Side-chain swaps in a minibinder against soluble cytochrome b562

The binder covers a mostly helical surface on soluble cytochrome b562 from Methylococcaceae. This surface combines a largely nonpolar stretch near the N-terminus, a region rich in charged and polar side chains, and the adjoining loops. The binder has 70 residues and meets the target with two helices.

Target sequence: MIVMNSFKNALVSLTMAATLFTASTSAFSKPVGEEAVKTAVESTIASLEQAVGMLEKGEDNAAVSKVIGTARQQQKEFRFEVTERQRQRAVNTMVKAQADLKSGNMQPAEQNLRESLASFKEMKAIYDKTH

Starting binder: SDEIEIAIINEIFELIKDIGQAINNLIGDLEDNDDDPDSEDDDLEDDEYTMQFAAQKLSEIQILISLLQQ

Folding the sequences together gives this model.
Amino acid sequence: MIVMNSFKNALVSLTMAATLFTASTSAFSKPVGEEAVKTAVESTIASLEQAVGMLEKGEDNAAVSKVIGTARQQQKEFRFEVTERQRQRAVNTMVKAQADLKSGNMQPAEQNLRESLASFKEMKAIYDKTH
Amino acid sequence: SDEIEIAIINEIFELIKDIGQAINNLIGDLEDNDDDPDSEDDDLEDDEYTMQFAAQKLSEIQILISLLQQ
Repeated sequence: MIVMNSFKNALVSLTMAATLFTASTSAFSKPVGEEAVKTAVESTIASLEQAVGMLEKGEDNAAVSKVIGTARQQQKEFRFEVTERQRQRAVNTMVKAQADLKSGNMQPAEQNLRESLASFKEMKAIYDKTH
Repeated sequence: SDEIEIAIINEIFELIKDIGQAINNLIGDLEDNDDDPDSEDDDLEDDEYTMQFAAQKLSEIQILISLLQQ
């Protein structure tokens, strides 16, 4: 009991200190316009669809990875708070797909790429319902 | 109850995972910019937005920890 309470108090202190630091960095964030947000998600989907098509045709892994890299840049302006957790996870999945391509792990690469594409399509559907 | 506390602890771990994924995505962006310096000019505001996401998840962790201490 006493040890558990001390552990909880230590976690609170550490978390409060980290939160104060991150709150200061949040003051520098700038909003983006809704047109740029919509264009970002549409462009990301188009690039991911292109990458999937290239994989299906057996095109060079470096070329596919470059198109995925384009999608990673395009999605950065899809700043929609409702789906932000989903966006970060989908970006991480794109990074995994690129690593899989570099390693020659073609089945995980295709699975991760298709998963990320489906995720961005879902995010766009959610965005369209509220805009 | 034990079920509620376990659920809170599990969500804390999910939030830690969210923060880790955001950081990994930021690192990936920095590595890409080193490979192509001409692309470096478009990302500072996006990096700040991703850090804001991580900060929000950290704040959610604080709330959940305070619930465990009740």

All structures and binding effects described here are computed predictions, not laboratory measurements. Each mutant carries one or more swaps in the binder and is compared with the baseline, the best design up to that point.

1. Q: What does Thr50→Asn do in helix 2? A: The mutant is expected to be a weaker binder. Thr50 hydrogen-bonds to target Gln88, whereas the Asn version cannot be placed reliably on the target, which leaves the cause uncertain. Thr50 stays.

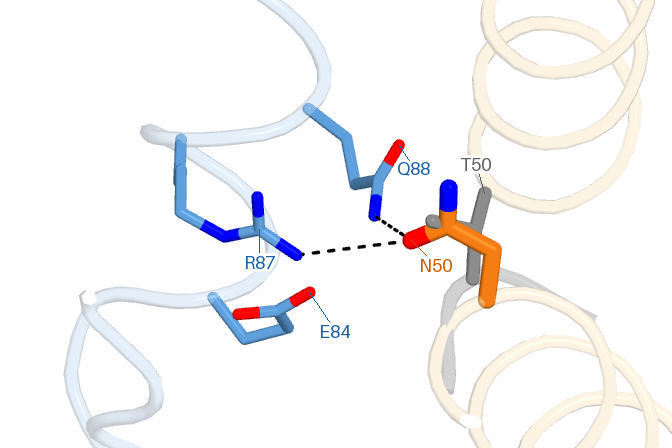
Thr50→Asn near target Glu84, Arg87 and Gln88, with the old side chain gray, the new one orange and target residues blue. Here and below, any dashes link polar atoms that lie close in one sampled model; the text goes by what most predictions agree on, which may be fewer bonds.

2. Q: How does Gln69→Phe fare at the end of helix 2? A: Predicted binding is about the same. Gln69 rests against target Lys8, and the larger ring also reaches target Val12. The added nonpolar contact brings no clear benefit, so the baseline stands.

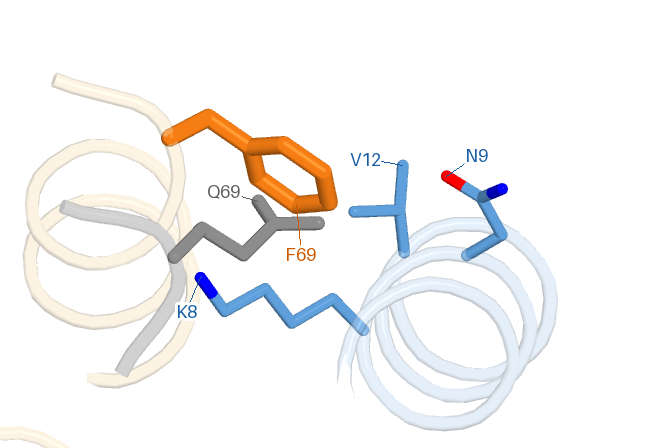
Gln69→Phe beside target Lys8, Asn9 and Val12.

3. Q: What follows from Gln56→Lys in helix 2? A: Little change in binding is expected. Gln56 has no steady partner, while Lys forms a salt bridge with target Glu81. Other shifts, including loss of the hydrogen bond from binder Thr50, may offset this gain. The swap is not adopted.

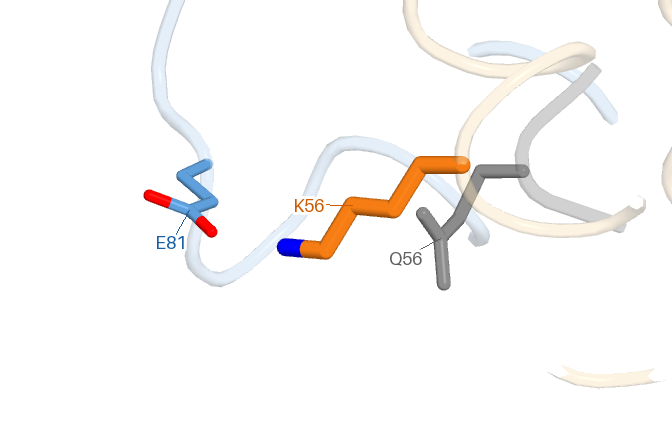
Gln56→Lys with target Glu81.

4. Q: What is the effect of Gln21→Ile in helix 1? A: This mutant is expected to be a stronger binder. Gln21 lies against target Asn92 alone, but Ile also meets target Gln88 and Arg89. A branched hydrocarbon probably suits the carbon portions of these polar side chains. Ile21 enters the baseline.

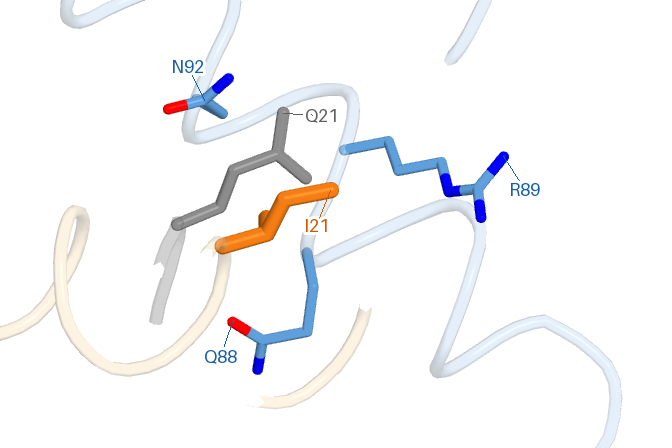
Gln21→Ile among target Gln88, Arg89 and Asn92.

5. Q: One turn along helix 1, what does Asn25→Ser do? A: A far weaker binder is expected. Asn25 hydrogen-bonds to the target backbone at Gln88 and Asn92 and to the Gln88 side chain, while touching target Val91 and Asn92. With Ser, no dependable binding arrangement emerges, plausibly because it is too short to replace that network. Asn25 remains.

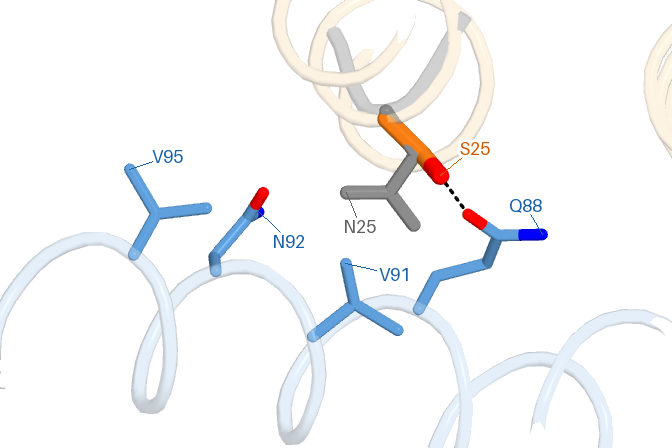
Asn25→Ser facing target Gln88, Val91, Asn92 and Val95.

6. Q: How does Tyr49→Trp in helix 2 compare? A: It is expected to bind about as well as the baseline. Both rings lie against target Arg79 and Glu84. Trp adds contact with target Glu81 and a hydrogen bond to Glu84, but binder Gln52 loses its bond to the backbone of target Ser26. Tyr49 is retained.

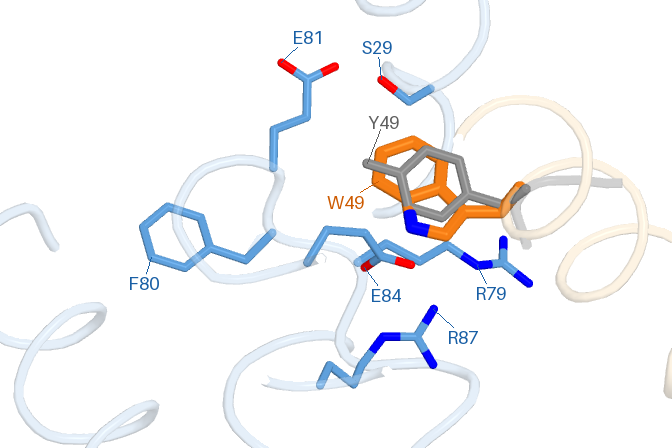
Tyr49→Trp near target Arg79, Glu81 and Glu84, with the old binder overlaid on the new pose.

7. Q: What happens with Ile21→Phe in helix 1? A: Binding is predicted to weaken. Phe touches the same target residues as Ile (Gln88, Arg89 and Asn92), but binder Thr50 loses its hydrogen bond to Gln88. The bulky ring may fit this spot less comfortably. Ile21 stays.

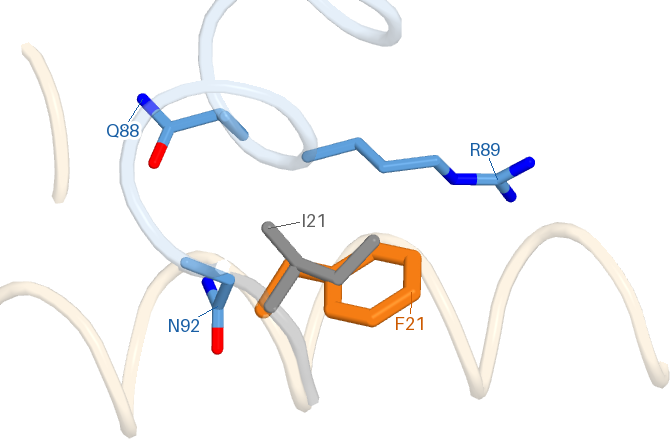
Ile21→Phe by target Gln88, Arg89 and Asn92, with the old binder overlaid on the new pose.

8. Q: What comes of Asp34→Ala + Gln56→Lys, in helices 1 and 2 respectively? A: The double mutant is expected to be a stronger binder. Neither Asp nor Ala at 34 contacts the target steadily, while Lys56 again adds a salt bridge to target Glu81. Lys56 alone made little difference on an earlier baseline, and Ala34 is untested alone, so neither can be given the credit. Both carry forward.

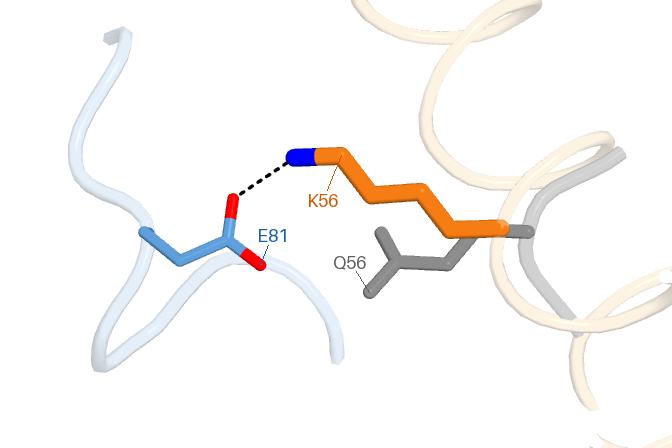
The Gln56→Lys swap next to target Glu81.

9. Q: What does Glu48→Asn do in helix 2? A: The expectation is a weaker binder. Glu48 leans on target Ser29, and Asn leans instead on Phe28 in the same target loop. This small shift does not explain the decline. Glu48 remains.

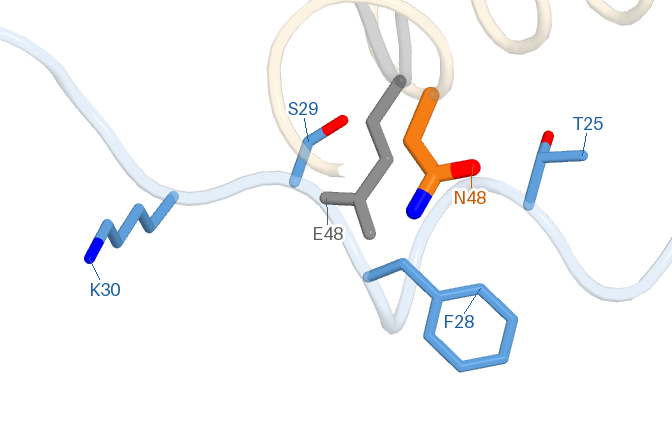
Glu48→Asn near target Thr25, Phe28, Ser29 and Lys30.

10. Q: How does Asp29→Trp fare in helix 1? A: It is expected to be a much weaker binder. Asp29 forms salt bridges with target Arg72 and Lys76, whereas uncharged Trp merely rests against Lys76. Losing the charge pairing is the likely cause, and Asp29 is kept.

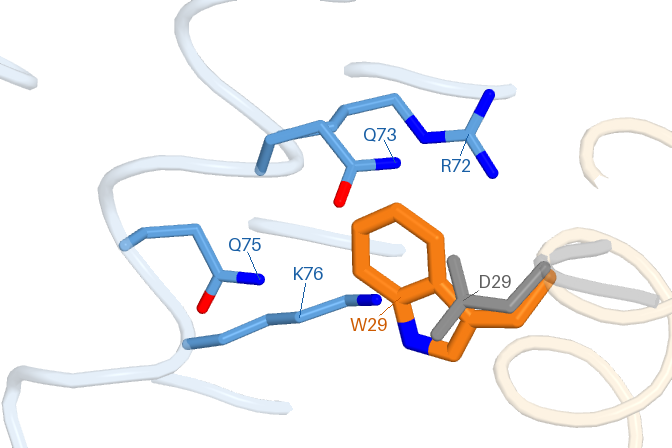
Asp29→Trp beside target Arg72, Gln73, Gln75 and Lys76.

11. Q: What results from Asp47→Ile in helix 2? A: Stronger binding is predicted. Asp47 forms a salt bridge with target Lys76, and Ile has no lasting target contact. However, binder Asp46 takes over that bridge, and binder Tyr49 gains hydrogen bonds to target Glu84 and Arg87. The benefit may therefore come indirectly, through the neighbors. Ile47 joins the baseline.

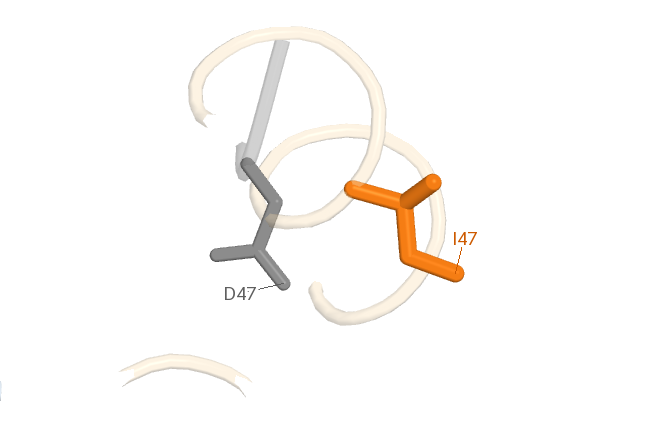
Asp47→Ile with the old binder overlaid on the new pose and no target residue close enough to draw.

12. Q: On this baseline, what does Tyr49→Trp do? A: Now the mutant is expected to be a weaker binder. Trp preserves the contacts with target Arg79 and Glu84 but lacks the hydrogen bond to target Arg87. Tyr had no such bond to lose in the earlier comparison, which may explain why the same swap fares differently. Tyr49 stays.

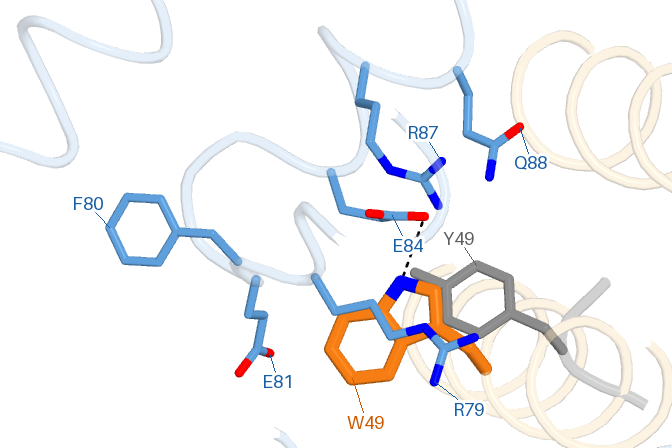
Tyr49→Trp among target Arg79, Glu84 and Arg87.

13. Q: What is the effect of Ile21→Asn in helix 1? A: Predicted binding falls sharply. Ile fits against target Gln88, Arg89 and Asn92, while Asn only grazes Arg89. Taken with the Gln and Phe results, this suggests a preference for a medium-sized nonpolar side chain. Ile21 is retained.

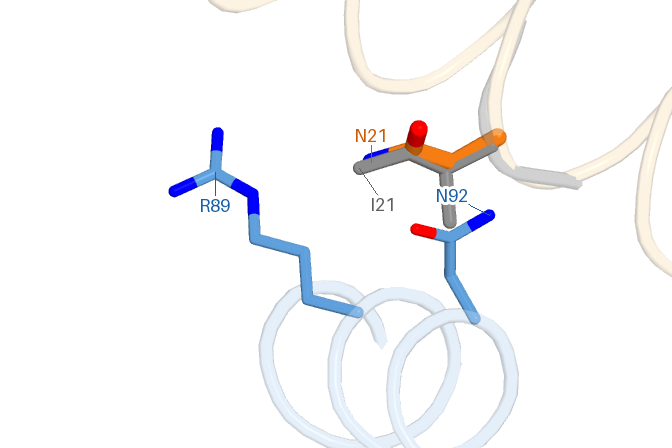
Ile21→Asn near target Arg89 and Asn92, with the old binder overlaid on the new pose.

14. Q: How does Glu48→Lys + Leu58→Asp, both in helix 2, compare? A: A binder of similar strength is expected. Glu48 just brushes target Phe28, whereas Lys lies along target Ala27, Phe28 and Ser29. Leu58 touches target Ala18 and Thr22, while Asp touches target Thr19 and Thr22 and hydrogen-bonds to the latter. The swaps could each be neutral or could cancel out. Neither is kept.

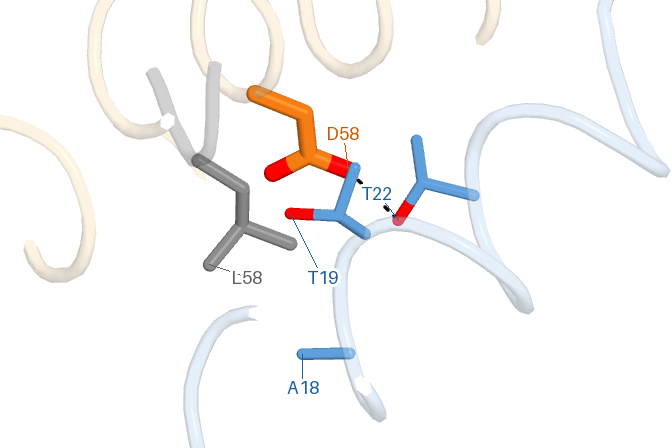
Leu58→Asp facing target Ala18, Thr19 and Thr22.

15. Q: What happens with Lys57→Met in helix 2? A: The result is expected to be a stronger binder. Lys57 has no steady target contact, but Met settles against target Arg85, as do binder Leu15 and Phe53. A neutral, flexible chain probably sits beside arginine more readily than another positive charge does. Met57 is adopted, although binder Glu14 loses its salt bridge to target Arg89.

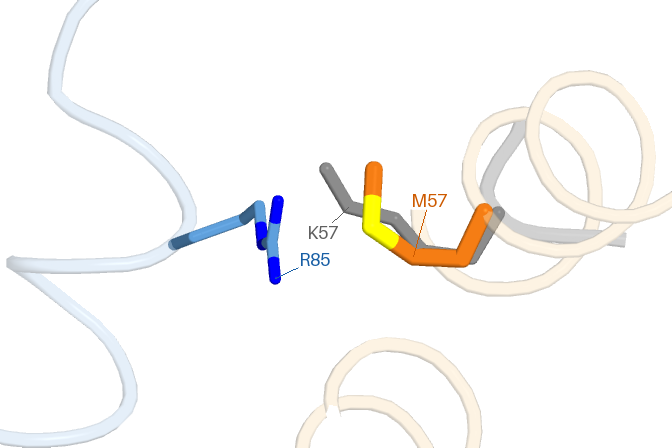
Lys57→Met alongside target Arg85.

16. Q: What does Glu48→Met do in helix 2? A: Expected binding is essentially unchanged. Both side chains rest on target Phe28, suggesting that this contact does not depend on a negative charge. The baseline keeps Glu48.

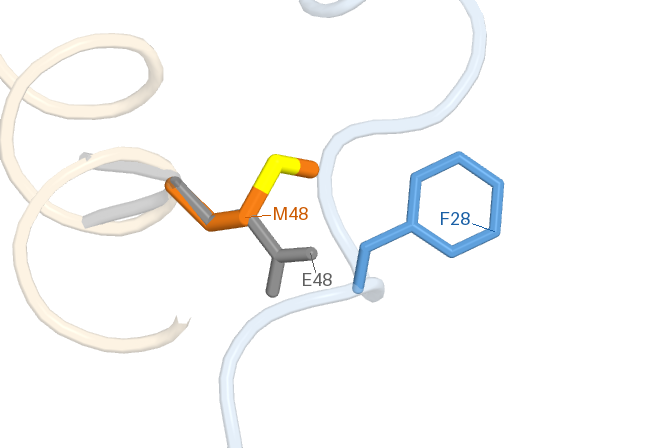
Glu48→Met by target Phe28, with the old binder overlaid on the new pose.

The best design overall carries Gln21→Ile + Asp34→Ala + Asp47→Ile + Gln56→Lys + Lys57→Met. It is expected to be a far stronger binder than the start, and its interface is predicted with confidence.

Final binder: SDEIEIAIINEIFELIKDIGIAINNLIGDLEDNADDPDSEDDDLEDIEYTMQFAAKMLSEIQILISLLQQ

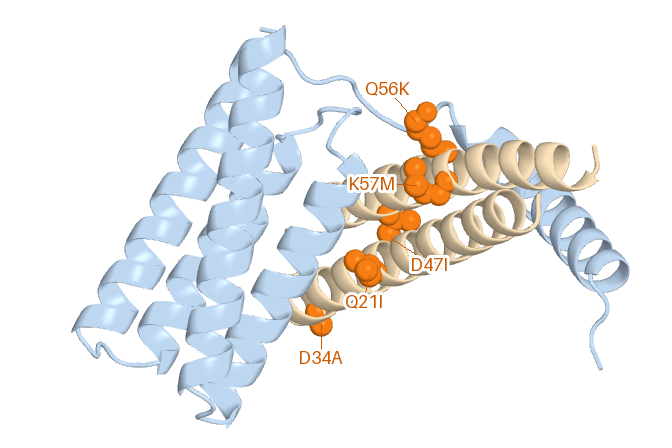
The whole final complex, with the target pale blue, the binder pale orange and side chains that differ from the start as orange spheres.

On binder helix 1, the predictions favor a medium-sized nonpolar residue at 21, an Asn at 25 that can bond to the target backbone, and an acid at 29 facing target Arg72 and Lys76. Binder Glu11, Asp18 and Asp32 also pair with target arginines, though no swap tests them.

On helix 2, they favor Tyr at 49, bonding to target Glu84 and Arg87, and Met at 57 against target Arg85. Ile47 appears to help indirectly, and Lys56, opposite target Glu81, shows a benefit only in the mutant that also has Ala34. Extra nonpolar contact from position 69 brings no clear gain.

The predictions argue against Asn or Phe at 21, Ser at 25, Trp in place of the acid at 29, Asn at 48 or 50, and Trp at 49 once Tyr can bond to target Arg87.